# Mutations in a minibinder directed at a GGDEF domain-containing protein

The target was a GGDEF domain-containing protein from Aminobacterium.

Target sequence: MIAFIVSRISFQLKTRTFLDGKIIEEQLETLKDLSIRDSMTGLYNHKHICQRLEEEIRRAFRYDSPLSVGIFDLDGFKNVNDTFGHQEGDVVILRVAQTMILTFRNTDILGRYGGDEFLVILPETNLESAVTCSERFRKNLLERLQGTRNDLLSISGGIATLKKDDSAQSLIQRADTLLYEAKKLGKNTIVW

Starting minibinder sequence: MTEYERRLEQLERTIEAFKDKLEEMEEDGADPDDSPFVVLVNIIALQQEYDRVLREAEEAEAAQ

In silico complex, binder last:
Amino acid sequence: MIAFIVSRISFQLKTRTFLDGKIIEEQLETLKDLSIRDSMTGLYNHKHICQRLEEEIRRAFRYDSPLSVGIFDLDGFKNVNDTFGHQEGDVVILRVAQTMILTFRNTDILGRYGGDEFLVILPETNLESAVTCSERFRKNLLERLQGTRNDLLSISGGIATLKKDDSAQSLIQRADTLLYEAKKLGKNTIVW
Amino acid sequence: MTEYERRLEQLERTIEAFKDKLEEMEEDGADPDDSPFVVLVNIIALQQEYDRVLREAEEAEAAQ
């Protein structure tokens, strides 16, 4: 037990040293990020993710390339806050964001759309590929929640691919409708 | 393996994955959508959770 605790303290100190070195490098960008990103998760905030979607739609039309979006919503999140308090709810939100960051590609655009809602923009991504990576995300989240007090939580999602004449609003609305269908089908699923 | 050991191991793996991601971003150059801020915020949050769990483990050990 003592050797285990000492080993973990060593890991803690190594991570702190790593962070101190990196924080100095990033001071200049902090104010810009606070205006466009959610301060808890680091994902784009609602306003900025919507602006990015408008840009990506214009790019997709210009280059005749596929574009997909996914909207995800935690199943049972209100119950977590009611049962375990808001700090546990924040841990869950962080776990979702962290899973998104580690699952989706660097070219994918990630945002916190609402309190427990998340939006992903998948440039140059057709429906089949969007569903595949979204299912990988859903499964990775379940794995990270396994064995925790929140292991009964899941996530549902709706995936929509850009159509001719879509606006950002119409594309999001279609994904949101499919998310609603996922919840009606029993939750813990991706609908497209 | 104890609940504390499992939680700390999972947190360590996740922290290391984020450190690796940050180093990849530095090697590939700056991308506006691939900001180090998003990674740093999450390493900080993970370290805070790690500190809390470790403190709980230390307290449980001291109570024996």

All structures and changes in binding reported here were predicted by computation, and none was measured.

## K21R/E58L

Candidate K21R/E58L was predicted to lower affinity relative to the starting design. Binder Lys21, in the first helix, had rested against target Ile101 and hydrogen-bonded to Asn106, while Glu58, in the second helix, had touched target Ile5. The candidate could not be placed reliably on the target, so its contacts offered no explanation. The starting design was retained.

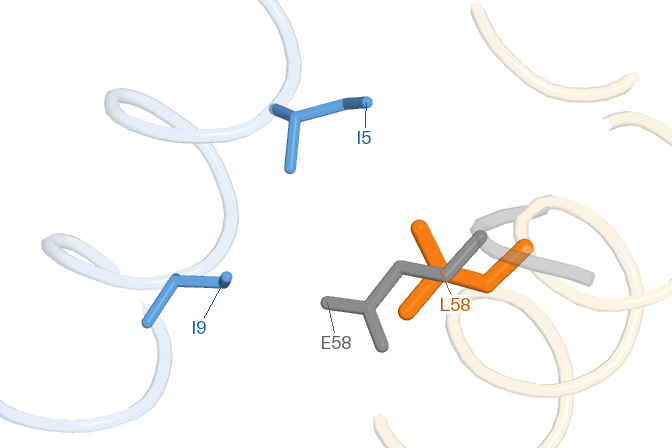
E58L near target Ile5 and Ile9, with the old side chain in gray, the new one in orange and target residues in blue. Dashes in these pictures mark polar contacts in a single prediction; some don't hold up in repeat predictions, and the text doesn't count them.

## L8I/A17D

The predicted affinity of L8I/A17D was about that of the starting design, which was kept. In the binder's first helix, Ile8 preserved the contact with target Phe4, as might be expected of a leucine isomer. Asp17 still lay against target Leu102 despite its new charge. Hydrogen bonds to target Tyr44 and the Arg8 backbone disappeared elsewhere without evident cost.

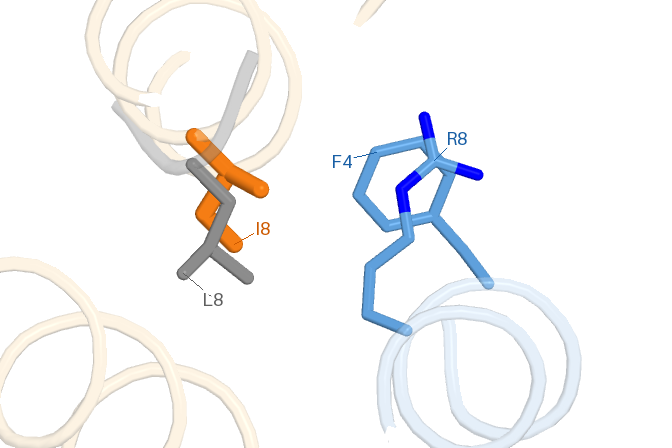
L8I beside target Phe4 and Arg8.

## F37Y/I44K

Against the starting design, F37Y/I44K was predicted to bind better. Both mutations lay in the binder's second helix, and the pose shifted. Phe37 had contacted target Asp33, Leu34, Arg37 and Gly42; Tyr37 kept the last two and reached Leu28, Leu31 and Lys32. Binder Lys44 exchanged isoleucine's hydrophobic contact with target Leu19 for a salt bridge to Glu25. Either the repositioned ring or the charge pair may have helped. Both mutations were carried forward in the new best design so far.

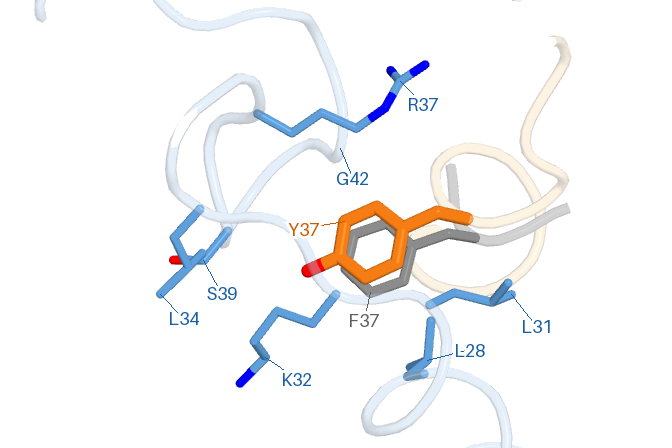
F37Y among target Leu28, Leu31, Lys32, Leu34, Arg37 and Gly42.

## L8E/E61M

With L8E/E61M, predicted affinity held roughly steady, and the candidate was not adopted. Binder Leu8 had touched target Phe4 and Arg8, and Glu61, near the binder's C-terminus, had met target Met1, Ile2 and Ile5, with a hydrogen bond to the Ile2 backbone. Neither replacement kept a lasting contact, suggesting that the target's N-terminal segment contributed little.

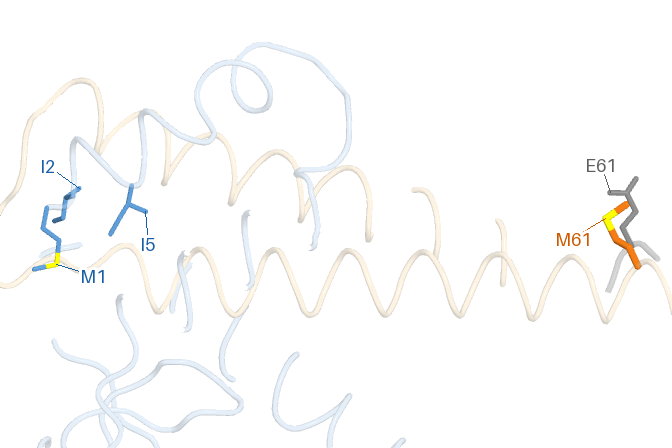
E61M near target Met1, Ile2 and Ile5.

## E5Q/A57I

Candidate E5Q/A57I was predicted to leave affinity about the same and was set aside. Binder Gln5 retained the contact with target Phe4 without glutamate's charge. Late in the binder's second helix, Ala57 had only grazed Phe4, and the larger isoleucine found no consistent partner.

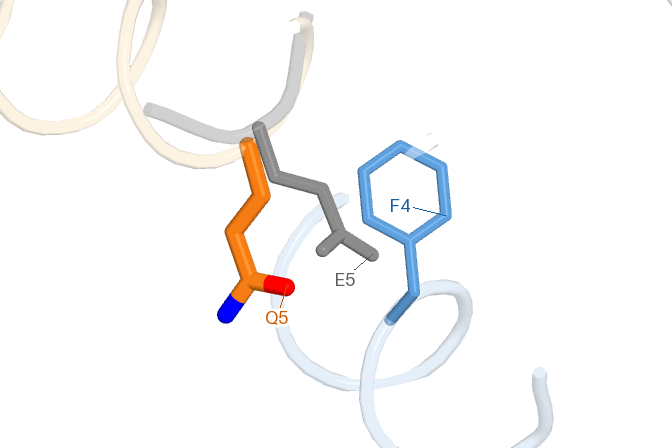
E5Q beside target Phe4.

## E9L/L40M

The prediction for E9L/L40M was a large decline from the best design so far, and the pair was discarded. Binder Glu9 had brushed target Arg8, whereas Leu9 leaned on Phe4. In the binder's second helix, Leu40 had fitted against target Gln27 and Leu28, but the more flexible methionine held neither. Binder Val41 also lost target Thr41. Loosening of this central patch was a plausible cause, although E9L could not be excluded.

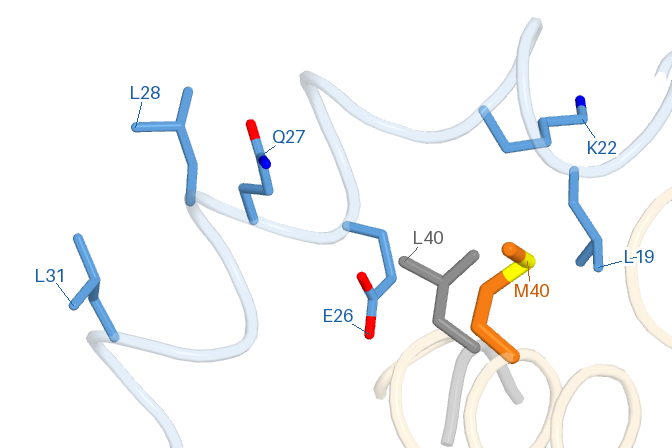
L40M with target Leu19, Lys22, Gln27, Leu28 and Leu31.

## V41I/E58D

Against the best design so far, V41I/E58D was predicted to bind about equally well and was not retained. Binder Val41 had nestled against target Leu28, Thr41 and Gly42. Isoleucine, one carbon larger, touched these and neighbouring loop residues only lightly. Binder Asp58, shorter than glutamate, lost target Ile5, another apparently dispensable N-terminal contact.

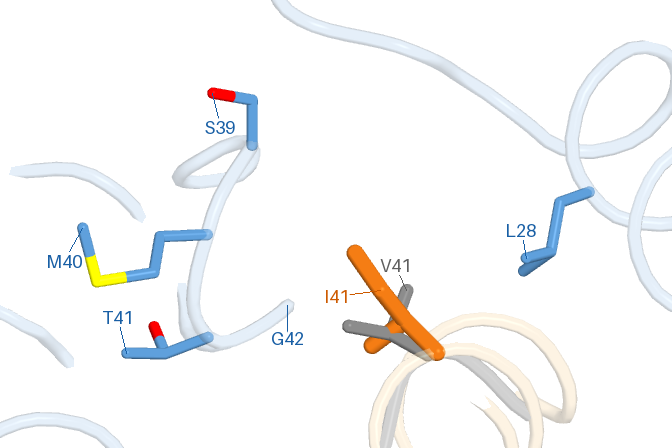
V41I beside target Leu28 and the segment from Ser39 to Gly42.

## D51S/E61L

When D51S/E61L was introduced, computed affinity scarcely moved, so the best design so far stood. Serine at binder position 51 gave up aspartate's hydrogen bond to target Gln12. Binder Leu61 touched only target Ile2, losing Met1, Ile5 and the backbone hydrogen bond. This end of the second helix again appeared tolerant.

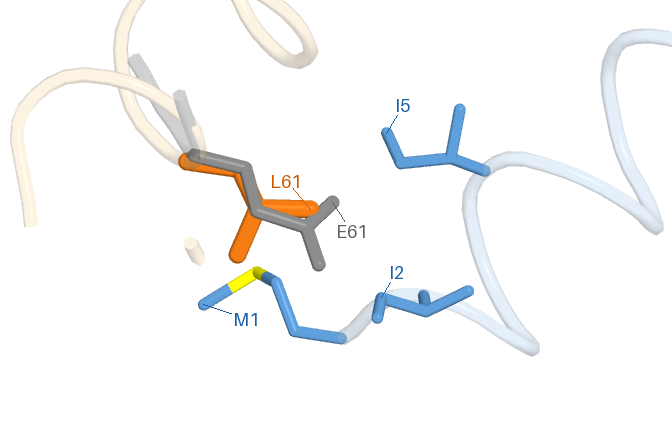
E61L near target Met1, Ile2 and Ile5.

## E12R/V41K

Candidate E12R/V41K was predicted to lower affinity sharply and was dropped. No trustworthy pose emerged. Binder Glu12 had touched target Phe11 and formed a salt bridge with Arg8, which arginine would be expected to repel. Lysine at binder position 41 would bring a long, charged chain to valine's place against target Leu28, Thr41 and Gly42. Either could have been responsible.

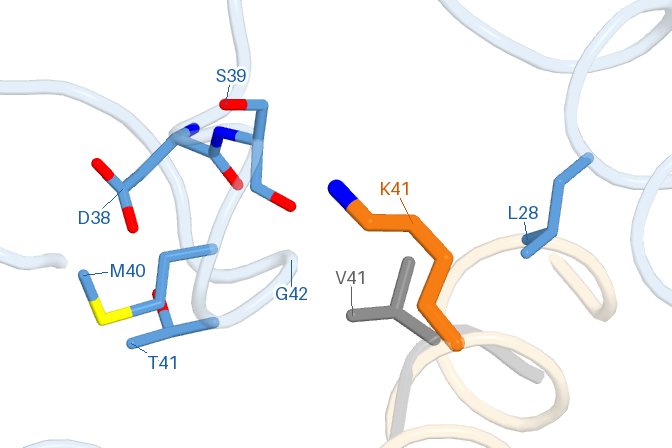
V41K laid onto the earlier design's pose, near target Leu28, Met40, Thr41 and Gly42.

## K21Y/Y50E

For K21Y/Y50E, predicted affinity fell far below that of the best design so far, which was kept. The binding arrangement was again uncertain. A rigid tyrosine at binder position 21 might not reproduce lysine's reach past target Ile101 to Asn106. Glutamate at binder position 50 removed the ring that had lain against target Phe11 and Gln12. The two effects could not be separated.

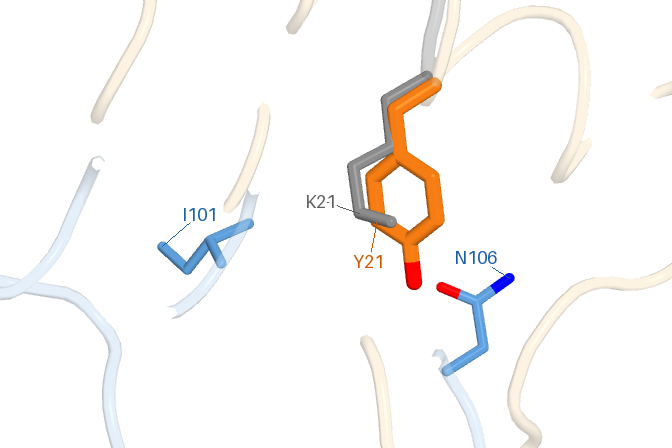
K21Y laid onto the earlier design's pose, beside target Ile101 and Asn106.

## Y4K/L40Y

Against the best design so far, Y4K/L40Y left predicted binding essentially unchanged and was not taken forward. Binder Tyr4 had only skimmed target Phe4, and lysine made no persistent contact. Binder Tyr40 lost leucine's contact with target Gln27 but kept Leu28 and reached Lys22 and Ile24. A larger ring thus seemed acceptable here, perhaps because Leu28 stayed covered.

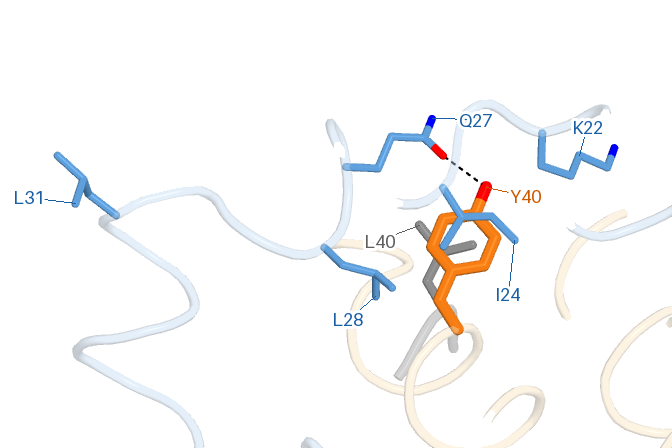
L40Y among target Lys22, Ile24, Gln27, Leu28 and Leu31.

## A17I/L40H

With A17I/L40H, predicted affinity fell steeply, and the candidate was abandoned. The pose shifted, and binder Ile17, although larger than alanine, made only glancing contact with target Leu102. The more polar His40 left target Gln27 and Leu28 for Leu19 and Ile24. Like methionine and unlike tyrosine, it lost Leu28, suggesting that this contact mattered, though each substitution came with a second mutation.

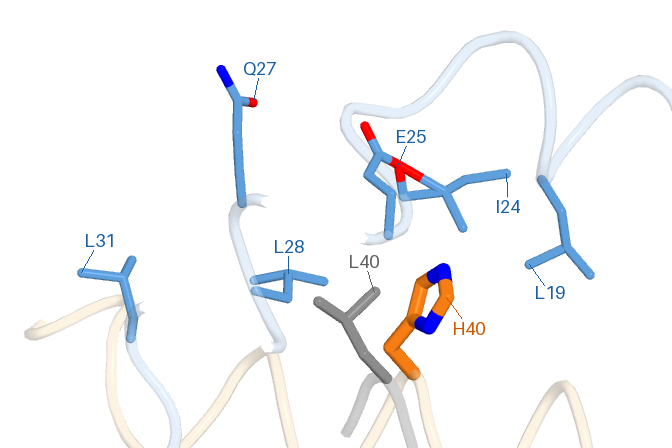
L40H among target Leu19, Ile24, Gln27 and Leu28.

## V38P/L54F

Candidate V38P/L54F was predicted to enhance affinity. Early in the binder's second helix, Val38 had touched target Gly42 and Ile101; proline kept Gly42 and exchanged Ile101 for Arg37. Proline is often accommodated near the start of a helix, and its rigidity may have steadied the binder against this target loop. Binder Phe54 contacted target Arg8, as leucine had. Neither mutation was tested alone, and both entered the new best design so far.

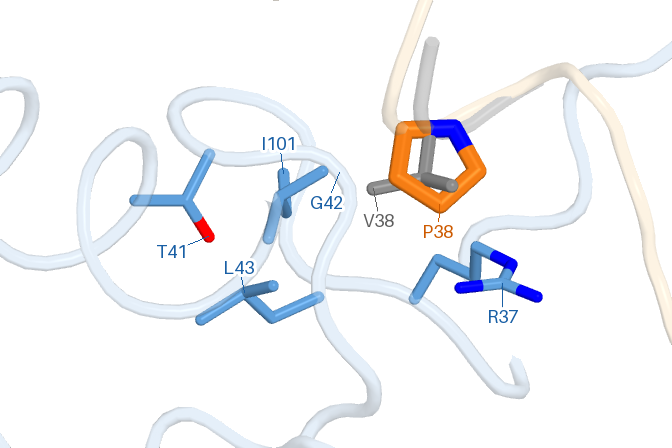
V38P near target Arg37, Thr41, Gly42, Leu43 and Ile101.

## P38V/D51A

The prediction for P38V/D51A was a decline from the best design so far, which remained in place. Restoring binder Val38 traded target Arg37 back for Ile101, while Ala51 lost the salt bridge that aspartate had by then formed with target Arg16. The result was consistent with a benefit from proline, but the lost charge pair might also have accounted for it.

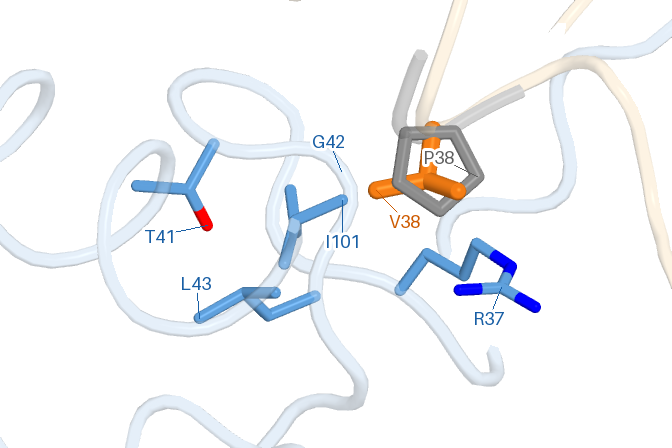
P38V near target Arg37, Gly42 and Ile101.

## P36K/Q47Y

Against the best design so far, P36K/Q47Y was predicted to bind better and took its place. The two sites, both in the binder's second helix, explained little directly. Pro36 had grazed target Leu31, and lysine had no regular partner; Gln47 had contacted target Thr15, and tyrosine merely brushed Ile24. However, binder Asp34 gained a salt bridge and a backbone hydrogen bond with target Arg37, plus a hydrogen bond to Tyr44. The benefit may therefore have been indirect.

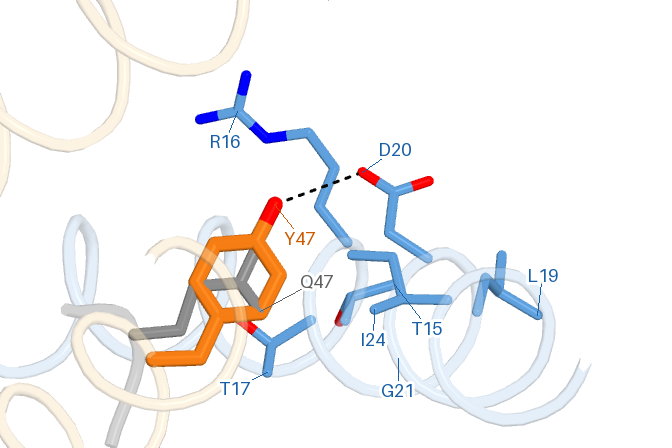
Q47Y with target Thr15, Arg16, Leu19 and Ile24.

## K21R/P38V

With K21R/P38V, predicted affinity dropped markedly, and neither mutation was kept. Binder Arg21 still touched target Asn106 but lost lysine's hydrogen bond to it and the contact with Ile101. Binder Val38 met target Gly42, Leu43 and Ile101 but relinquished Arg37. Both mutations had appeared in earlier unfavourable pairs, which suggested preferences for lysine and proline without isolating either.

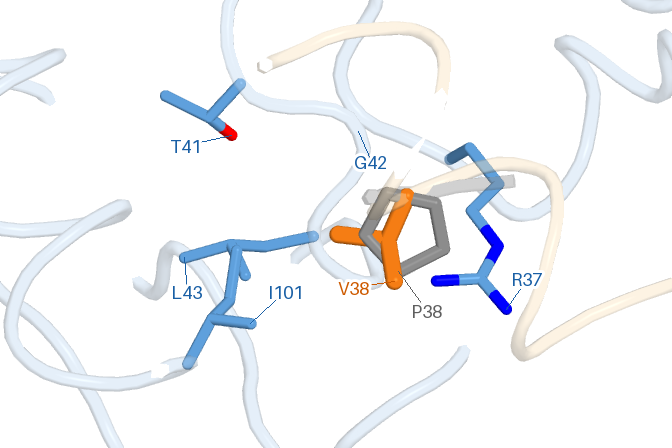
P38V with target Arg37, Thr41, Gly42, Leu43 and Ile101.

## The final design and the target's preferences

The best design overall combined P36K/F37Y/V38P/I44K/Q47Y/L54F. It was predicted to bind far better than the starting design, with a confidently modelled interface.

Final sequence: MTEYERRLEQLERTIEAFKDKLEEMEEDGADPDDSKYPVLVNIKALYQEYDRVFREAEEAEAAQ

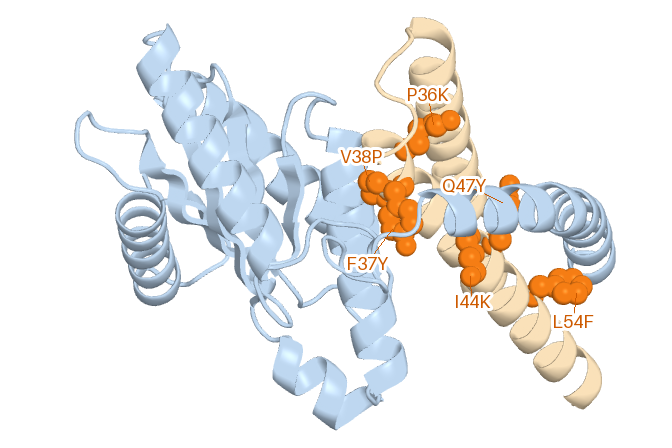
The final complex, with the target in pale blue, the binder in pale orange and side chains differing from the start as orange spheres.

The predictions favoured an interface centred on the binder's second helix: aromatic Tyr37 against target Leu28, Leu31 and Lys32, rigid Pro38 and compact, nonpolar Val41 against the loop around target Gly42, and leucine or tyrosine at position 40 covering target Leu28. Polar contacts surrounded this core, pairing binder Asp34 with target Arg37, Lys44 with Glu25, Asn42 with Thr41 and Gln98, and Glu49 with Arg95. From the binder's first helix, Phe18 covered target Gln98, Ile101 and Leu102, and Lys21 hydrogen-bonded to Asn106. Of these positions, 18, 34, 42 and 49 were never varied, so their importance rested on the modelled structure alone.

With the caveat that every mutation was tested in a pair, the predictions argued against replacing binder Lys21 with arginine or tyrosine, returning Pro38 to valine, placing methionine or histidine at position 40, or putting lysine at position 41. Changes near the binder's termini were mostly neutral, and contacts with the target's N-terminal segment were absent from the final interface. The predictions instead favoured close nonpolar packing around target Leu28 and Gly42, bordered by complementary charges.